Client: How does a nanobody grip a surface crowded with carboxylates, which are costly to strip of water unless they find partners? That is the problem at this site on fungal ribonuclease T1.

The target sequence is: MLGSKVLPAVFLAALSVLQVSAEDCVATCGSVCYWQEDIDEAVAAGYKLHQEGQTVGSNDYPHQYNNYEGFDFPGAAPYYEWPILSSYDAYDGGSPGADRVVFNDGGDFQAAITHTGASGNNFVACT

The starting nanobody is: QVQLVESGGGLVQPGGSLRLSCAASGFTFMFHAMNWVRQPPGKGLEWVSGIRSFTGETVYADSVEGRFTIIRDNDKKMVYLQMTSLKTEDTAVYYCAKDSRRRGSPNEVYVTHEGQGTQVTVSS

Folding the sequences together gives this model.
């Protein structure tokens, strides 16, 4: 019989249910729904690091996005990609997941894009 | 290891003020939304307020709006809750919490807390 020894003290997460404002998805990447505030926070995070000349993660986000897929962005190049996470946690240098926000040199949001449903390392637009 | 340490609670009379503090460590604080939640005696947790890091957007539960102010200091890795016009129904253990999650209905989010909390008691 395998018995547990004394477990270390662990801060146990307690779950509380919050009723938030009803929001529509402004981008759906695969099956992941992002609200406007999710998009805004991700773009603000990526743009701040861009302005500071800083990157996080092993793939150095944010970094330039060349738009080889040919998306029709509303703003001018250059473009940059920054992870937006399906966990809704902020990206802080870990696994980037499949989803990105794209912003330009002025910090203007261009699109959400995803590897979900694309071949290889390509992107498709989130809907 | 994520650690959140709440402090600043105490006994106050109705109409009084307190400022709660939350010291954060073990994660890159500036990337994460922060929240206050509370647990009244014999009741479940209820969300109080939240603040985004990069946009600075703040939101409040209806029961505290206009009386409580959430503040963050990314350089010090601190979150504060300035409470004024306190009522007996504000009596609770207050916790700060990192981020939130969605489940089930798109109108519901879930908040988890890591710390021991700080007791606020509002009593005449």
């Amino acid at each position: 019989m395998l018995g547990s020894k004394v477990l270390p003290a662990v801060f146990l997460a307690a779950l509380s249910v919050l009723q938030v404002s009803a929001e529509d998805c402004v981008a759906t990447c695969g099956s992941v729904c992002y609200w406007q505030e999710d998009i805004d926070e991700a773009v603000a995070a990526g743009y701040k690091l861009h302005q500071e000349g800083q990157t996080v993660g092993s793939n150095d986000y944010p970094h330039q996005y060349n738009n080889y897929e040919g998306f029709d962005f509303p703003g001018a190049a250059p473009y940059y990609e920054w992870p937006i996470l399906s966990s809704y946690d902020a990206y802080d240098g870990g696994s980037p997941g499949a989803d990105r926000v794209v912003f330009n040199d002025g910090g203007d949001f261009q699109a959400a894009i995803t590897h979900t449903g694309a071949s290889g390392n390509n992107f498709v637009a989130c809907t | 290891q994520v650690q959140l340490v709440e402090s600043g609670g105490g006994l106050v009379q109705p109409g009084g003020s307190l400022r709660l503090s939350c010291a954060a460590s073990g994660f890159t604080f500036m990337f994460h939304a922060m929240n206050w939640v509370r647990q009244p005696p014999g009741k479940g947790l209820e969300w109080v307020s939240g603040i985004r890091s990069f946009t600075g957007e703040t939101v409040y539960a209806d029961s505290v709006e206009g009386r409580f102010t959430i503040i963050r200091d990314n350089d010090k890795k601190m979150v504060y809750l300035q409470m004024t016009s306190l009522k007996t129904e504000d009596t609770a253990v207050y916790y700060c919490a990192k981020d939130s999650r969605r489940r089930g209905s798109p109108n519901e989010v879930y908040v988890t807390h890591e710390g021991q909390g700080t007791q606020v008691t509002v009593s005449s």

Consultant: Positive charges and hydrogen-bond donors can satisfy such groups, while nonpolar side chains cover the surface between them. All the structures and binding effects here are computed predictions, not laboratory measurements. Numbering runs sequentially along each chain, without an antibody scheme.

Client: How would Phe54Ile with Thr55Asp in the binder change the interaction?

Consultant: It is predicted to weaken greatly. Binder Phe54 lies against the target helix at Glu41, Ala44, Ala45 and Lys48, while binder Thr55 touches target Asp40 and hydrogen-bonds to Glu41. The variant has no reliable pose, but losing the ring and putting an acid beside acids could both hurt. The start remains the current lead.

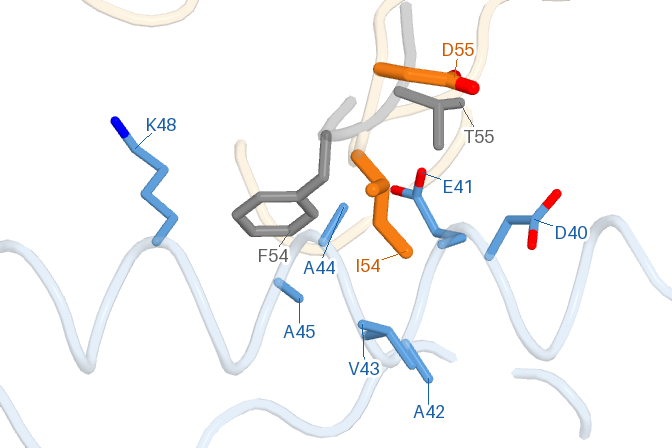
Phe54Ile and Thr55Asp on the earlier pose near target Asp40, Glu41 and Lys48, with old side chains gray, new ones orange and target residues blue. Dashes in these pictures mark polar contacts in a single prediction; the discussion ignores those that don't recur across predictions.

Client: What does Arg52Lys with Arg102Tyr do to the interaction?

Consultant: Nothing notable; the modelled interaction holds. Binder Arg52 forms salt bridges with target Glu37 and Asp38, whereas lysine only keeps the packing against Glu41. Binder Arg102's contacts with target Trp35, Asp38 and Tyr88 also go, but the pose shifts and binder Arg103 takes them over, which may compensate. Neither substitution is kept.

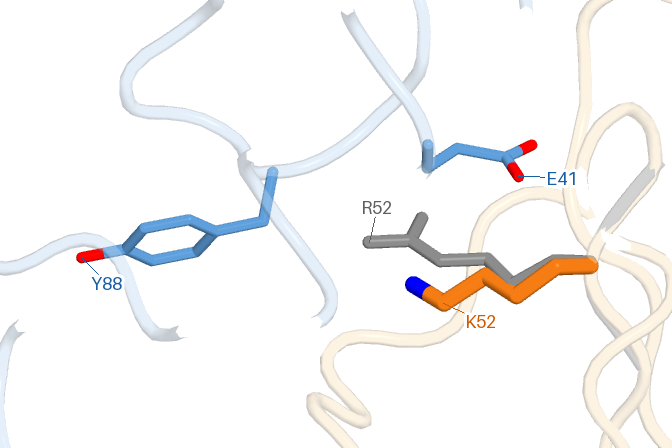
Arg52Lys near target Glu41 and Tyr88.

Client: Is the Phe54Ala, Ser100Leu variant predicted to be the better binder?

Consultant: No, predicted far worse, with no dependable placement. Binder Ser100 only grazes target Ser87 and Tyr88, while alanine removes the ring covering the helix. I suspect the ring, though the substitutions aren't separated.

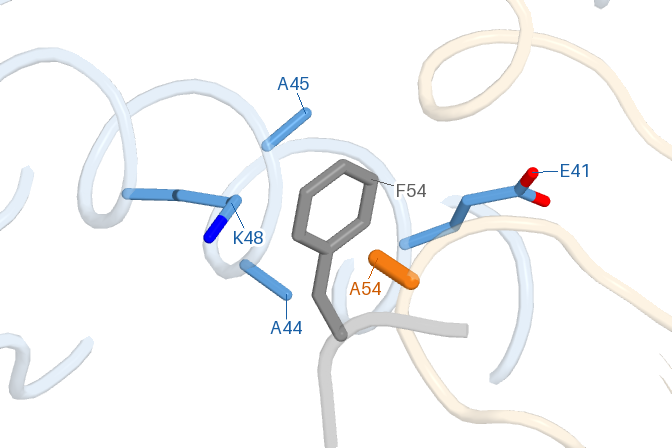
Phe54Ala beside target Glu41, Ala44, Ala45 and Lys48.

Client: Does His32Tyr with Ser53Ala make the binder stick better?

Consultant: No, predicted binding is much worse. In the current lead, binder His32 hydrogen-bonds to target Asp92, and binder Ser53 has a backbone hydrogen bond with target Glu41. The larger tyrosine may not fit, or alanine may unsettle its loop; without a credible pose, I can't tell.

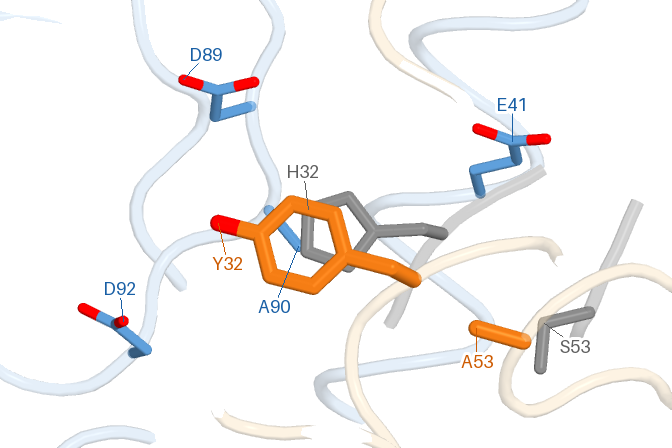
His32Tyr and Ser53Ala with target Glu41, Asp89 and Asp92.

Client: In which direction does Arg52Lys with Phe54Tyr push binding?

Consultant: Sharply downward in the prediction, leaving no trustworthy pose. The lysine is tolerated alongside Arg102Tyr, so suspicion falls on binder Tyr54, whose hydroxyl may suit the target's Ala44 and Ala45 patch poorly.

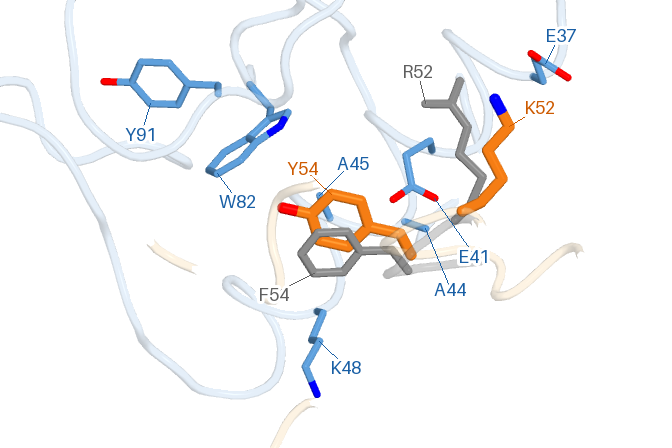
Phe54Tyr and Arg52Lys on the earlier pose near target Glu37, Glu41 and Ala45.

Client: What does Phe54Arg alone do to affinity?

Consultant: It greatly reduces predicted affinity, and the binder finds no convincing position. This isolates binder Phe54. Although the site is acidic, a flexible, charged side chain apparently cannot replace a ring resting on the helix's alanines.

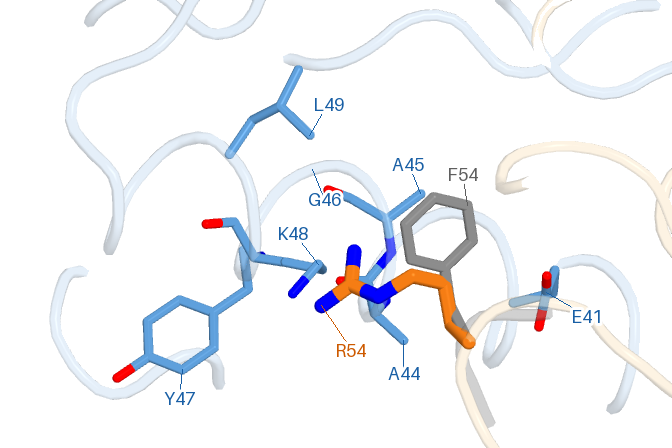
Phe54Arg on the earlier pose near target Glu41, Ala44, Ala45 and Lys48.

Client: How would Phe31Ile with Thr55His change the interaction?

Consultant: It would be expected to weaken severely. Binder Phe31 rests against target Leu49, Val56 and Asp92. Isoleucine may not reach as far, and histidine may disrupt threonine's hydrogen bond to target Glu41, but the variant's pose is too uncertain to say.

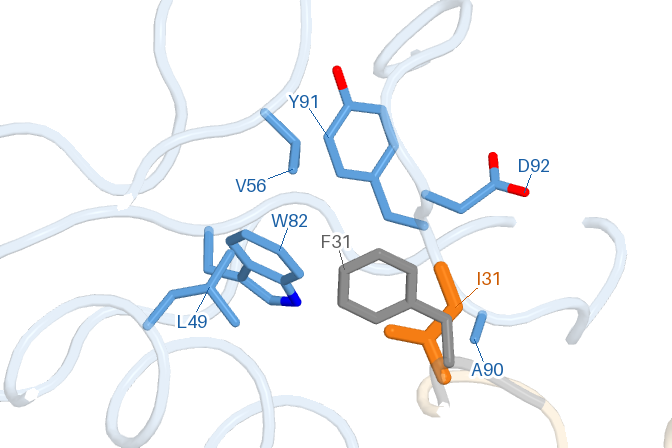
Phe31Ile on the earlier pose near target Leu49, Val56 and Asp92.

Client: Tell me what Phe54Asn with Thr55Phe does.

Consultant: It loosens the modelled interaction drastically, and no clear pose emerges. Asparagine offers the target's alanines little nonpolar surface, and phenylalanine has no hydroxyl for target Glu41. Moving the ring one position along apparently doesn't preserve its role.

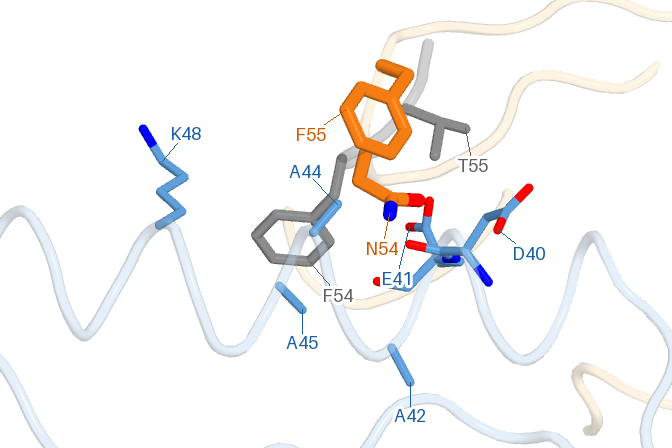
Phe54Asn and Thr55Phe on the earlier pose near target Asp40, Glu41 and Ala44.

Client: Is Pro106Arg predicted to give the better binder?

Consultant: Yes, predicted better, and it becomes the current lead. Binder Pro106 only brushes target Trp35, and arginine finds no consistent partner. The pose shifts, parting binder Trp47 from target Leu18. These contacts don't explain the gain; added positive charge or a freer backbone might.

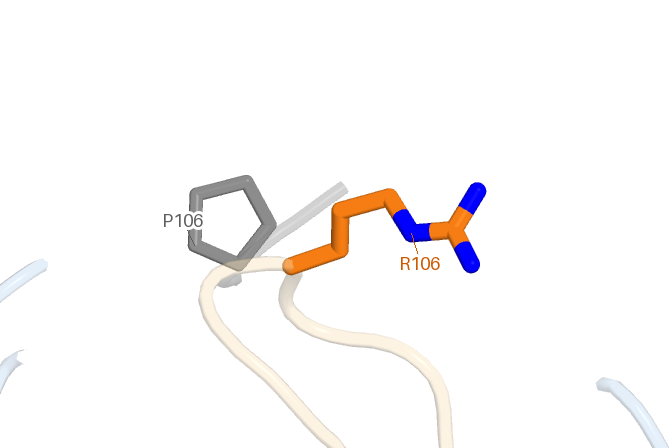
Pro106Arg, with no target residue close enough to draw.

Client: Does adding Arg102Ser and Val109Leu make it stick better?

Consultant: No, computed binding is worse. Serine gives up binder Arg102's salt bridge to target Asp38 and its packing against Trp35 and Tyr88, and the pose moves. Binder position 109 has no stable contact before or after. The likely cost is losing the arginine with no neighbor stepping in.

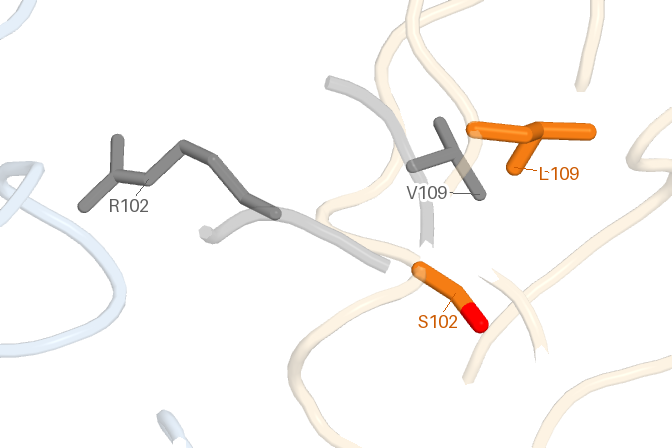
Arg102Ser and Val109Leu, with the old binder overlaid on the new pose.

Client: Which way does Glu57Tyr with Arg101Gly push binding?

Consultant: Upward, by prediction, and both join the current lead. Binder Glu57 sits against target Glu37; tyrosine keeps that packing without the like charge. Binder position 101 has no lasting contact either way. Relief of repulsion is plausible, but the pose shifts and glycine may contribute.

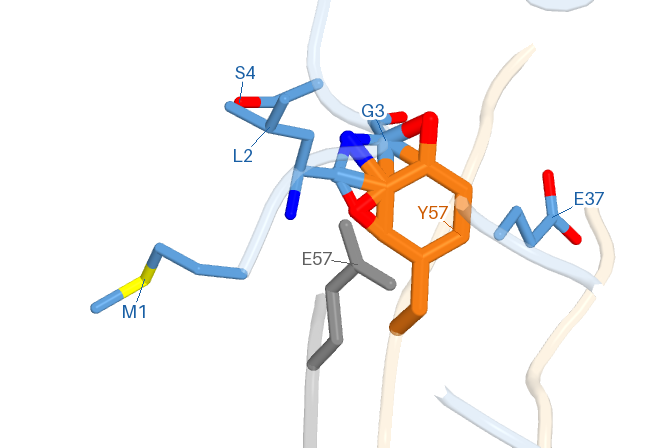
Glu57Tyr with target Glu37 and Met1 through Ser4.

Client: What does Ser53Tyr with Tyr57Arg do to affinity?

Consultant: It reduces predicted affinity steeply. Binder Arg57 gains a salt bridge to target Glu37, and binder Tyr53 hydrogen-bonds to target Lys48. However, position 53 loses its backbone bond with target Glu41, and in the shifted pose binder Arg52 loses target Asp38 and Tyr88. The new contacts seem to displace better ones, and neither substitution is kept.

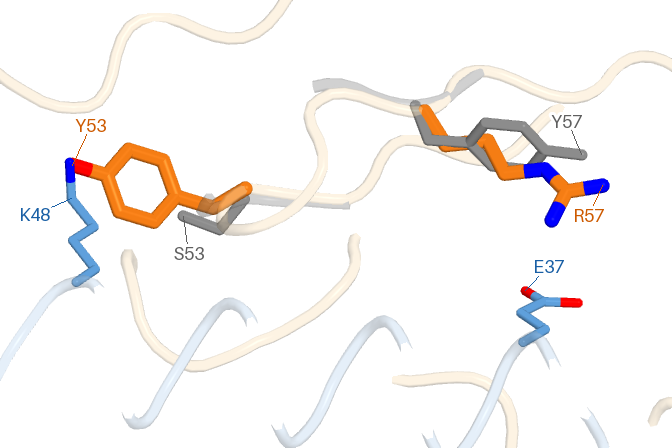
Tyr57Arg and Ser53Tyr with target Glu37 and Lys48.

Client: How would Glu108Asp change the interaction?

Consultant: It likely wouldn't, according to the prediction. Neither acid holds a contact with the target, and the charge is unchanged. The current lead stays.

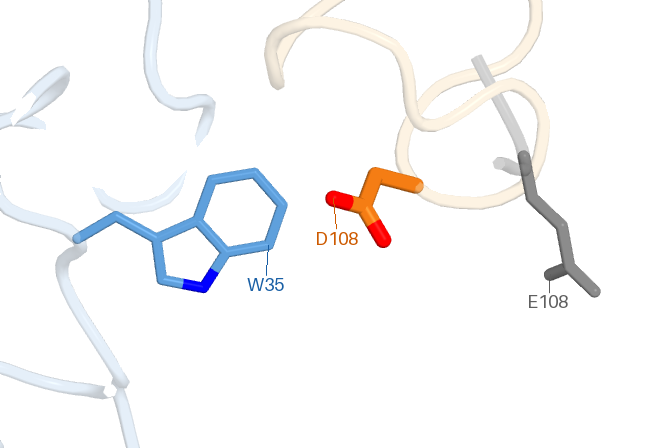
Glu108Asp with target Trp35.

Client: And what does Ser100Ile together with Glu108Asp do?

Consultant: It tightens the predicted interaction, and both are carried forward. Binder Ser100's backbone hydrogen bond with target Asp89 gives way to a glancing contact from isoleucine, and binder Arg52 loses its bond to target Tyr88's backbone. But binder Arg106 now forms a salt bridge with that Asp89. Since Glu108Asp alone is neutral, isoleucine probably drives the gain, perhaps by repositioning the loop.

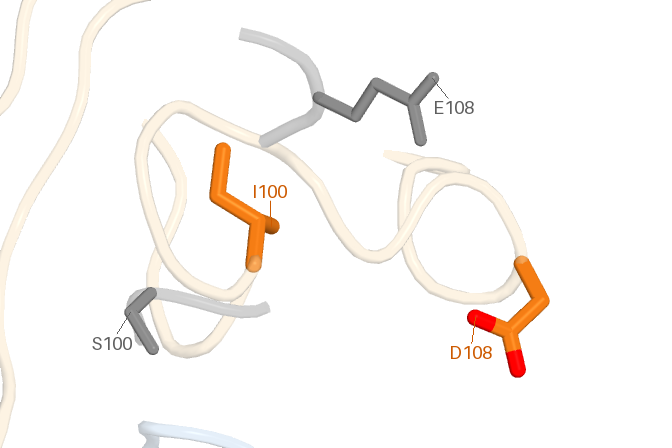
Ser100Ile and Glu108Asp, with the old binder overlaid on the new pose.

Client: Is the Arg106Pro variant predicted to be the better binder?

Consultant: No, predicted far worse. The salt bridge to target Asp89 disappears, and the binder adopts a different pose with proline against target Cys33. Both the lost charge and the stiffer backbone could matter.

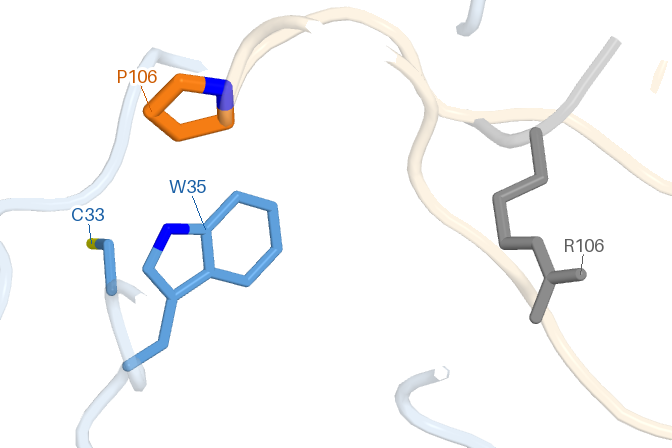
Arg106Pro with target Cys33 and Trp35.

Client: Which design ranks best overall?

Consultant: The one carrying Glu57Tyr, Ser100Ile, Arg101Gly, Pro106Arg and Glu108Asp. It is predicted to bind far better than the start, with a confidently modelled interface.

Its sequence is: QVQLVESGGGLVQPGGSLRLSCAASGFTFMFHAMNWVRQPPGKGLEWVSGIRSFTGYTVYADSVEGRFTIIRDNDKKMVYLQMTSLKTEDTAVYYCAKDIGRRGSRNDVYVTHEGQGTQVTVSS

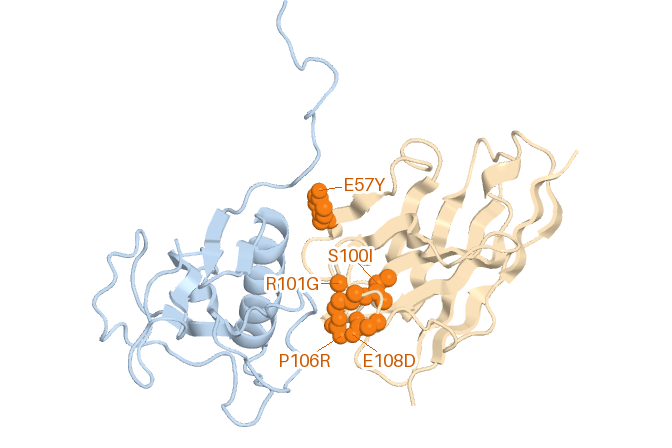
The final complex, target pale blue and binder pale orange, with side chains that differ from the start as orange spheres.

Client: So what does this target want from a binder?

Consultant: The predictions favor binder Phe54 on the target helix at Ala44 and Ala45, flanked by small, polar binder residues, Ser53 and Thr55, that hydrogen-bond with target Glu41. Binder Phe31 covers target Leu49, though its contribution is never isolated.

Around that core they favor arginines facing acids: binder Arg52 with target Glu37 and Asp38, binder Arg102 with target Asp38 and the nearby aromatic rings, binder Arg103 with target Glu23 and Glu37, and binder Arg106 with target Asp89. They also favor the binder's neutral Tyr57 together with Gly101, and Ile100, probably for loop shape.

They argue against replacing the binder's Phe54 or restoring its Pro106. More tentatively, since those substitutions come in pairs, they disfavor bulk at binder positions 53 and 55, and acids facing the target's acids.